The target was a bacterial HMA domain-containing protein.

Target sequence: MLKSVTLEVIGNQSIACQGCEQRIERMLKALPGVERARAKASNQRIDILYDASKQDLSAMAEHLGAAGYQTKVM

Starting antibody Fv, with heavy (H:) and light (L:) chains each numbered sequentially: VH: EVQLVQSGGGLVKPGGSLRLSCAASGITLSRYFLSWVRQAPGKGLEWVSVIEPSDYAIYADSVKGRFTISRDNSKNTLYLQMNSLRAEDTAVYYCARLQYLPGSNALFLYWGQGTLVTVSS VL: DIQMTQSPSSLSASVGDRVTITCRASQSNGNPLNWYQQKPGKAPKLLIYATSSLQSGVPSRFSGSGSETEFTLTISSLHPDDFATYYCQQGDYDLRFTFGQGTKVEIK

Folding the sequences together gives this model.
């Protein structure tokens, strides 16, 4: 039931610093079913390991959007 | 619609404690950055604290160690616990929902009606 | 931390006047700036975000401009509804926020 996905941050707001990486990781790990999250400013990517029975991709992307990050699936 | 309804203000002596409440409707608190901003009588706006959806909290230096921001998702309510109150904490306290708009950092889009806290002997 | 200094602190103007309020940051952090309007007894209301973008429902007589350390809010022709206090605000990536000290616009 665990799935992995990589999102690319697109649009006006980018992952600008280590504090931004940590905030994104905290936000995602607080969602139900998210096991691991890693955000990297260097390549603007967010790697997520999640339980698909508890969480879905559109919900995670919407959550990131509420923090100003537009994303697309890689 | 998003509504932020505040309560819990009042008169308190220096050194005392008070808890402010801000009940949200039309949104789930777990999805938003929420903040407290205060305004001393006749003075400007001063940011106090922000809480992330993860419950990670950030404080202005003037209140760090004395104030605690928190939320209760089951009551859809934001709190500010104020301890060791001082005369300079006297202000109208606003809760606010942060928003990200195109081309901007987080900003204060929706505000509660404000709650007066008076710290006086 | 970045200090935000507004000028003037207050001004008196007549209906129809052009009003310009300046907000100066103590240093540039590359971030855009927001403007809020506040009337007595009310919560602040967003006017301008991202330095120059009008918030929904804000009249086109309001405009914002600037970059780096110097920003302006302009009211092209003052209306009775515009007598209020105006605040600039900037934040950073750490979610720490700074407001200017405010500019009170009064009826002459």
């Amino acid at each position: 039931m665990l799935k992995s996905v990589t999102l690319e941050v697109i649009g006006n707001q980018s992952i600008a610093c280590q504090g931004c990486e940590q905030r994104i990781e905290r936000m995602l790990k607080a969602l139900p079913g998210v096991e691991r999250a890693r955000a990297k400013a260097s390549n603007q990517r967010i790697d997520i390991l999640y339980d698909a029975s508890k969480q879905d991709l559109s919900a995670m992307a919407e959550h990131l959007g509420a923090a100003g990050y537009q994303t697309k699936v890689m | 619609e998003v509504q932020l309804v505040q309560s819990g203000g009042g008169l308190v002596k220096p050194g005392g404690s008070l808890r402010l409440s801000c009940a949200a409707s039309g949104i789930t608190l777990s999805r938003y950055f929420l903040s407290w901003v205060r305004q001393a009588p006749g003075k400007g706006l001063e940011w106090v604290s922000v809480i992330e959806p993860s419950d990670y909290a950030i404080y202005a230096d003037s209140v760090k160690g004395r104030f605690t921001i928190s939320r209760d998702n089951s009551k859809n309510t934001l709190y500010l616990q104020m301890n060791s109150l001082r005369a300079e904490d006297t202000a109208v306290y606003y809760c606010a929902r942060l928003q990200y708009l195109p081309g901007s950092n987080a900003l204060f889009l929706y505000w509660g009606q404000g709650t007066l806290v008076t710290v006086s002997s | 931390d970045i200090q935000m200094t507004q000028s003037p602190s207050s001004l008196s103007a007549s209906v129809g006047d052009r009003v310009t309020i300046t907000c100066r940051a103590s240093q540039s952090n590359g971030n855009p700036l927001n403007w809020y309007q506040q009337k007595p007894g009310k919560a602040p209301k967003l006017l301008i975000y991202a330095t120059s973008s009008l918030q929904s429902g804000v009249p086109s007589r309001f405009s914002g401009s600037g970059s780096e350390t110097e920003f302006t809010l302009t009211i092209s022709s003052l209306h009775p509804d515009d007598f209020a206090t105006y605040y600039c605000q900037q934040g950073d990536y750490d979610l720490r926020f700074t407001f200017g000290q405010g500019t009170k616009v009064e009826i002459k």

Every structure and binding outcome here was predicted by computer, and none was measured in an experiment.

## Variant 1: H:Y56F and H:Y100P

The first variant replaced two tyrosines. H:Y56, in CDR-H2, lay against the target's R26, while H:Y100, in CDR-H3, covered its Q13, A67 and G68.

The pair ranked far worse than the starting design, our initial reference, and gave no reliable binding pose. I would suspect the proline, which removed an aromatic ring and constrained the backbone, although the two substitutions were not tested separately.

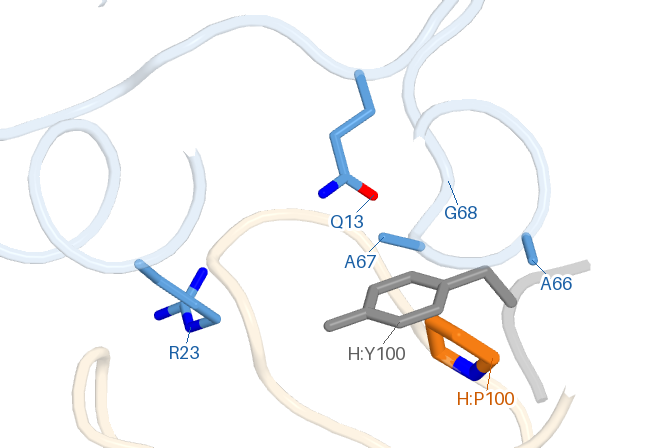
H:Y100P near target Q13, A67 and G68, with the old side chain in gray, the new one in orange and target residues in blue. In every panel, a dashed line is a polar contact in that particular model; the discussion ignores those that don't recur across predictions.

## Variant 2: H:F33V

Next came valine at H:F33 in CDR-H1, where the ring rested on three helical target residues, R23, M27 and A67.

This alone made the design rank far worse, and the complex could not be modelled with confidence. Valine kept the hydrophobic character, but it was probably too short to span that patch.

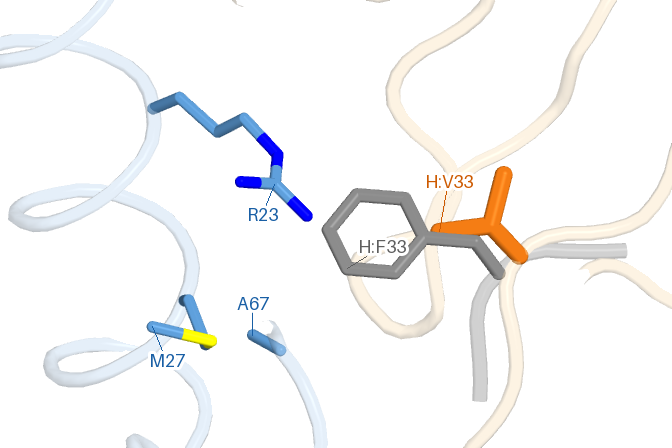
H:F33V beside target R23, M27 and A67.

## Variant 3: H:P53H and H:G103S

H:P53, in CDR-H2, nestled against the target's M27 and H63, and H:G103, in CDR-H3, just grazed its N12.

With histidine and serine in their places, the variant ranked far worse and its placement was uncertain. Proline restricts a backbone and glycine frees it, so either substitution could have reshaped a loop.

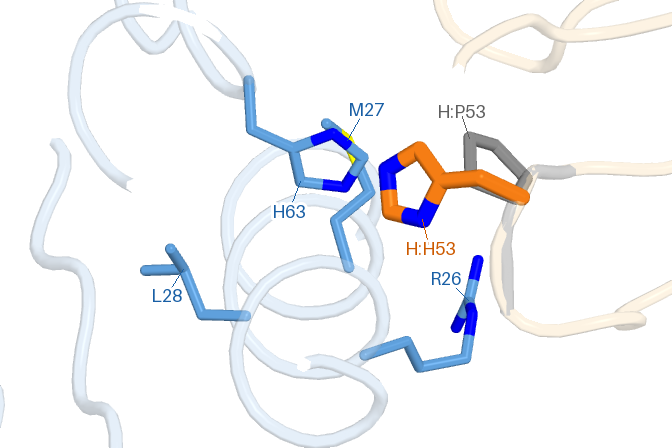
H:P53H superimposed on the reference pose, with target R26, M27 and H63.

## Variant 4: H:S54Q

One step along CDR-H2, the small H:S54 sat against the target's R26. Glutamine kept the position polar while lengthening it.

The result ranked far worse, with no dependable pose to inspect. One plausible reading is that there was little room for a longer side chain beside the target helix.

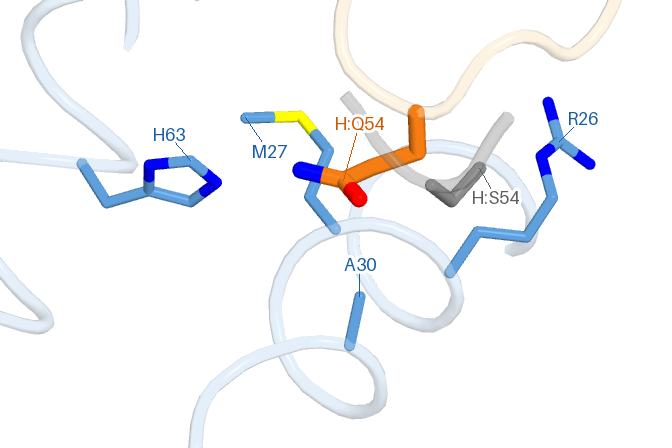
H:S54Q among target R26, M27, A30 and H63.

## Variant 5: H:S104R

Back in CDR-H3, H:S104 only brushed the target's Q13. What did arginine do there?

It ranked far worse and left the binding geometry unresolved. Losing so faint a contact hardly explained that. Perhaps the added bulk or positive charge was unwelcome near a surface that already carried arginines.

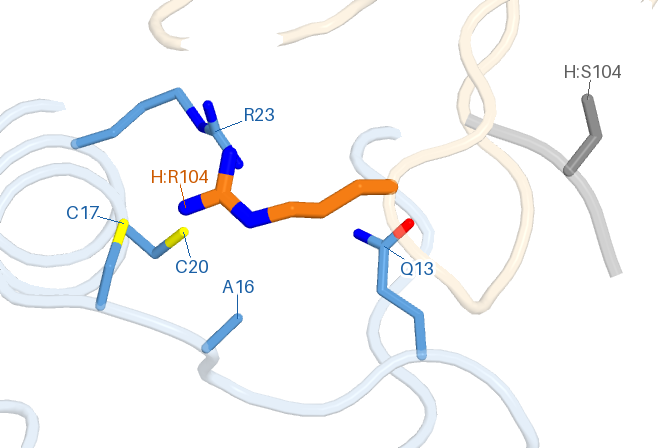
H:S104R overlaid on the reference pose, near target Q13, C17, C20 and R23.

## Variant 6: L:Y93W

Over on the light chain, L:Y93 in CDR-L3 leaned on the target's A16 and C20 and made a backbone hydrogen bond to its R23.

Tryptophan ranked worse, and no trustworthy pose emerged. Being aromatic was apparently not enough, and the larger double ring may have fitted this spot poorly.

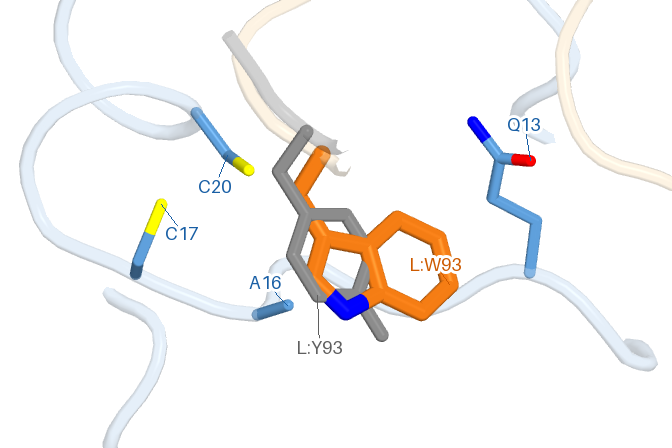
L:Y93W next to target Q13, A16, C17 and C20.

## Variant 7: H:R31K and H:P53G

Here lysine replaced H:R31, a CDR-H1 residue in faint contact with the target's H63. Glycine replaced H:P53, which met the target's M27 and H63.

Together they ranked far worse, without a convincing complex. Lysine preserved the charge, whereas glycine gave up both the ring's surface and its rigidity, making it the likelier, though unproven, cause.

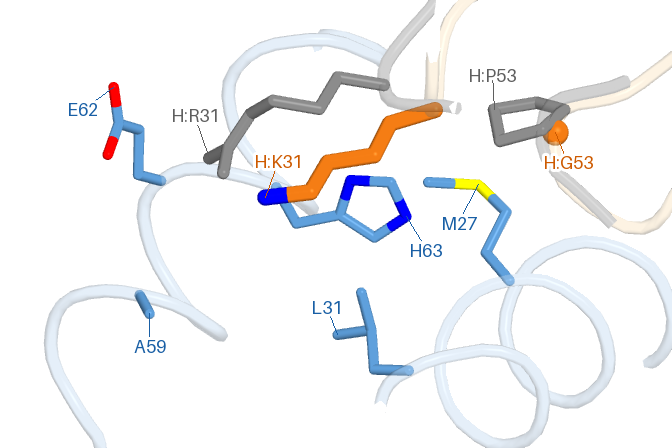
H:R31K and H:P53G placed on the reference pose, with target M27, L31 and H63.

## Variant 8: H:E52P and H:P53G

H:E52, in CDR-H2, lay along the target's R23 and formed a salt bridge with its R26. It became proline, while H:P53, against target M27 and H63, again became glycine.

This combination ranked far worse and could not be positioned reliably. It removed a negative charge facing two arginines and shifted the proline by one place, and either could have hurt.

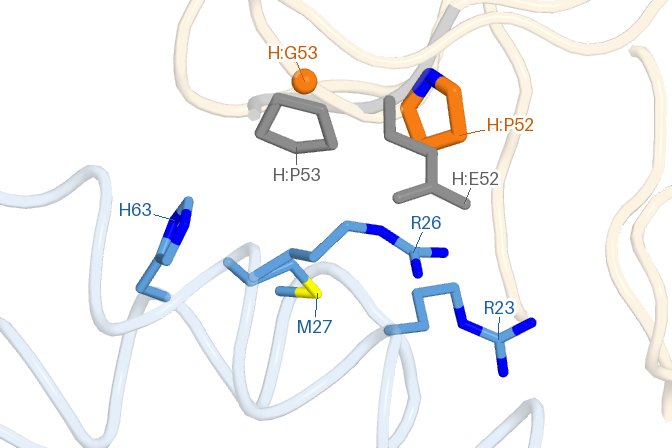
H:E52P and H:P53G mapped onto the reference pose, with target R23, R26, M27 and H63.

## Variant 9: H:N105L and H:L107V

Both of these substitutions fell in CDR-H3. H:N105 skimmed the target's Q13, and H:L107 had no persistent contact with the target.

The variant ranked better and became the reference, so both were carried forward. H:L105 still only skimmed Q13 and H:V107 made no lasting contact, which left the gain unexplained. A change in the loop's own packing was one possibility.

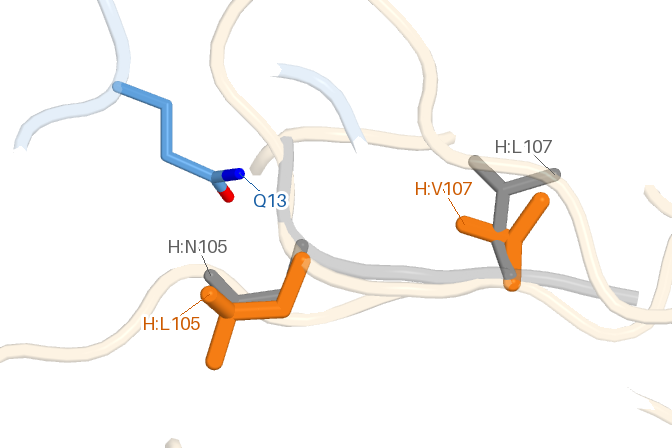
H:N105L and H:L107V with target Q13.

## Variant 10: L:D94E

L:D94, in CDR-L3, did not consistently touch the target. Glutamate kept its charge and added one methylene group.

That ranked better, and the substitution joined the reference. L:E94 now just reached the target's R23. The longer side chain may have brought its negative charge closer to the arginine, although the contact was marginal and no salt bridge appeared.

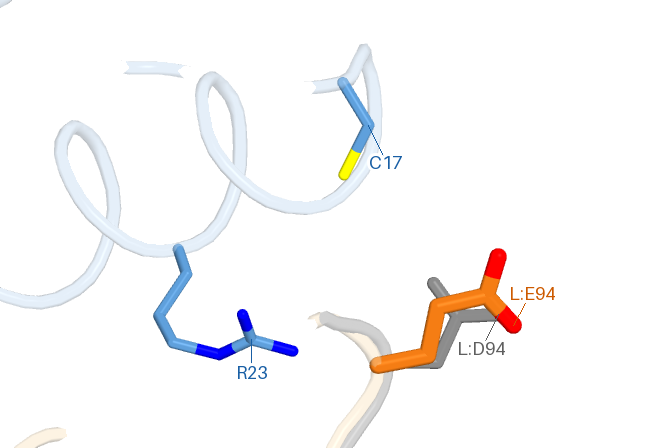
L:D94E with target C17 and R23.

## Variant 11: H:Y32P and H:P53E

In CDR-H1, H:Y32 lightly touched the target's A66. It became proline, and H:P53, the partner of target M27 and H63, became glutamate.

The design ranked far worse, with no credible pose. The new proline might have distorted CDR-H1 right beside H:F33, or CDR-H2 might have suffered from trading a compact ring for a flexible, charged chain.

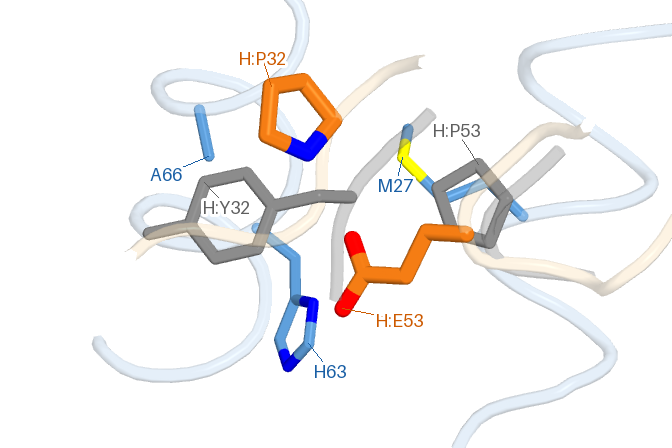
H:P53E and H:Y32P near target M27, H63 and A66.

## Variant 12: H:S54W

This variant returned to H:S54, beside the target's R26, and put in tryptophan.

It ranked far worse, and its position on the target was unclear. A polar amide and a large aromatic had now fared alike as single substitutions. Both were bigger than serine, which suggested a limit on size.

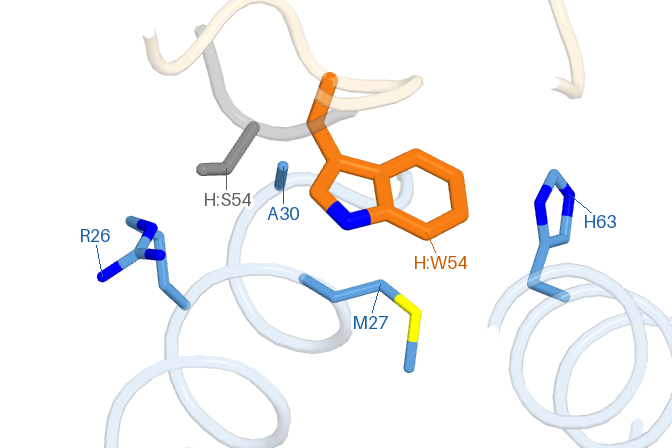
H:S54W among target R26, M27, A30 and H63.

## Variant 13: H:Y32T and H:Y100F

Threonine replaced H:Y32, with its glancing contact to the target's A66. Phenylalanine replaced H:Y100, which lay over target Q13, A67 and G68.

This pair ranked better, and both entered the reference. H:T32 had no stable target contact, while H:F100 kept all three partners. The hydroxyl therefore seemed dispensable, and a plain ring may have suited the alanine and glycine surface, but neither substitution could be credited alone.

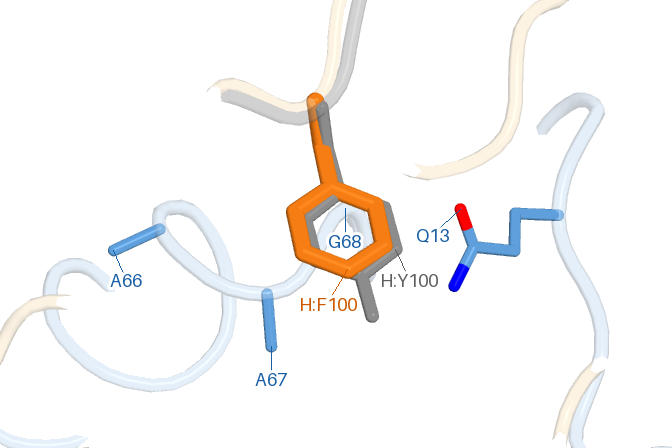
H:Y100F against target Q13, A66, A67 and G68.

## Variant 14: H:R31K and H:G103E

By this point, H:R31 rested on the target's L31 and H63, and H:G103 still grazed its N12. They became lysine and glutamate.

The variant ranked worse. H:K31 held on to H63 but lost L31, while H:E103 pressed against N12 and hydrogen-bonded to it. The lost packing, or the loss of glycine's flexibility, may have outweighed that new bond.

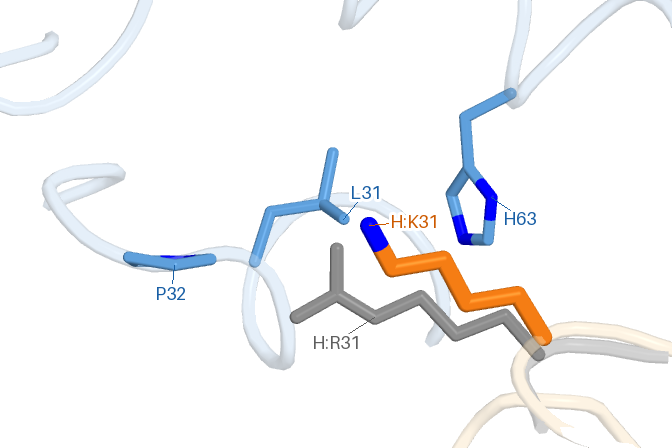
H:R31K beside target L31, P32 and H63.

## Variant 15: H:Y56F and H:I58Y

In CDR-H2, H:Y56 lay against the target's R26, and H:I58 scarcely reached its R23. One lost a hydroxyl, and the other became tyrosine.

Compared with the reference, this ranked worse. Yet H:F56 stayed against R26, and H:Y58 hydrogen-bonded to both arginines, so the contacts did not account for it. Possibly the new bonds failed to repay the cost of displacing water.

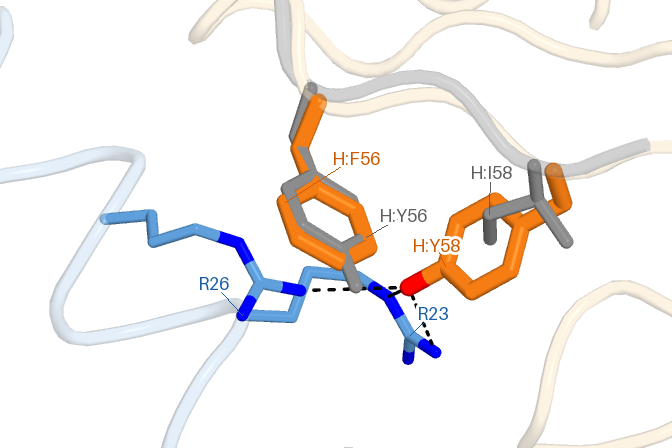
H:I58Y and H:Y56F with target R23 and R26.

## Variant 16: L:N31G and L:Y93G

Two light-chain residues became glycine. L:N31, in CDR-L1, had no regular target contact, whereas L:Y93 covered the target's A16 and C20 and made the backbone hydrogen bond to its R23.

The outcome ranked far worse. L:G31 remained out of contact, and L:G93 kept the hydrogen bond but lost the packing. Farther away, H:E52 lost a salt bridge to target R23, and H:F100 and H:L105 lost the packing on target Q13 that both had in the reference. The tyrosine may have steadied the whole interface, though L:N31G could also have contributed.

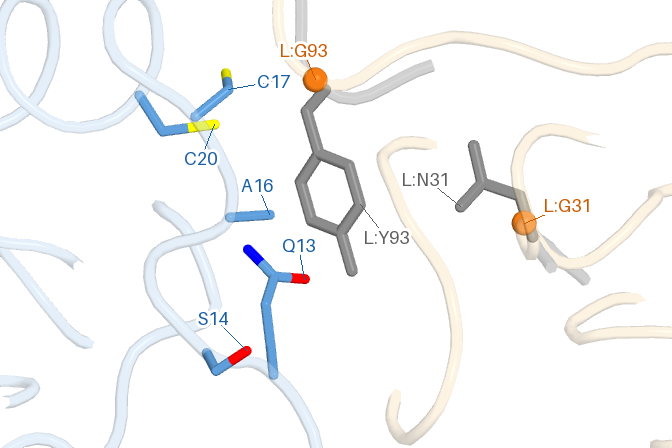
L:Y93G and L:N31G near target Q13, A16, C17 and C20.

## Variant 17: H:E52F and H:P53I

In the reference, H:E52 lay along the target's R23 and formed salt bridges with both R23 and R26, while H:P53 met its M27 and H63. They became phenylalanine and isoleucine.

This hydrophobic pair ranked far worse and yielded no reliable complex. Extra nonpolar surface presumably could not make up for the lost charge pairing, the lost loop constraint, or both.

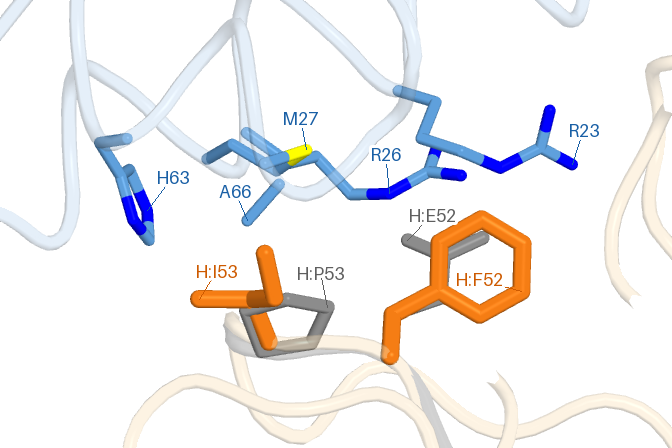
H:E52F and H:P53I superimposed on the reference pose, with target R23, R26, M27 and H63.

## The design and its lessons

The best design overall was variant 13, which ranked far better than the start and had a confidently predicted interface. It carried H:Y32T, H:Y100F, H:N105L, H:L107V and L:D94E.

Its sequence was: VH: EVQLVQSGGGLVKPGGSLRLSCAASGITLSRTFLSWVRQAPGKGLEWVSVIEPSDYAIYADSVKGRFTISRDNSKNTLYLQMNSLRAEDTAVYYCARLQFLPGSLAVFLYWGQGTLVTVSS VL: DIQMTQSPSSLSASVGDRVTITCRASQSNGNPLNWYQQKPGKAPKLLIYATSSLQSGVPSRFSGSGSETEFTLTISSLHPDDFATYYCQQGDYELRFTFGQGTKVEIK

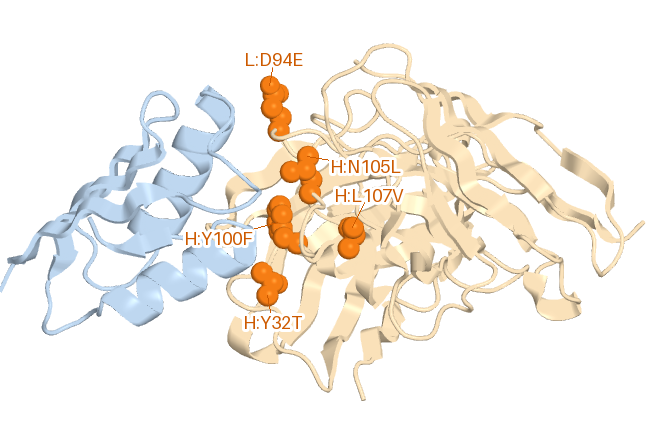
The whole final complex, with the target in pale blue, the binder in pale orange and side chains that differ from the start as orange spheres.

So what did this target want from a binder? The predictions favored an acidic H:E52 facing the target's R23 and R26, with H:Y56 and a small H:S54 against R26, and L:L95 against R23. They favored an aromatic H:F33 and a compact, rigid H:P53 around target M27, with H:R31 reaching target L31 and H63. Two more rings completed the core: H:F100 over target Q13, A67 and G68, and L:Y93 over target A16 and C20.

The predicted gains preserved that core and came with changes mostly at its edges, including leucine at H:105 and a longer acid at L:94. The predictions argued most directly against shrinking H:F33, enlarging H:S54, or introducing arginine at H:104 or tryptophan at L:93. Every variant that replaced H:E52 or H:P53, or introduced a proline, also ranked far worse, although always with two substitutions at once. Extra hydrogen bonds were no guarantee of improvement, and the favored designs kept the rings, the charge pairing and the CDR-H2 proline in place.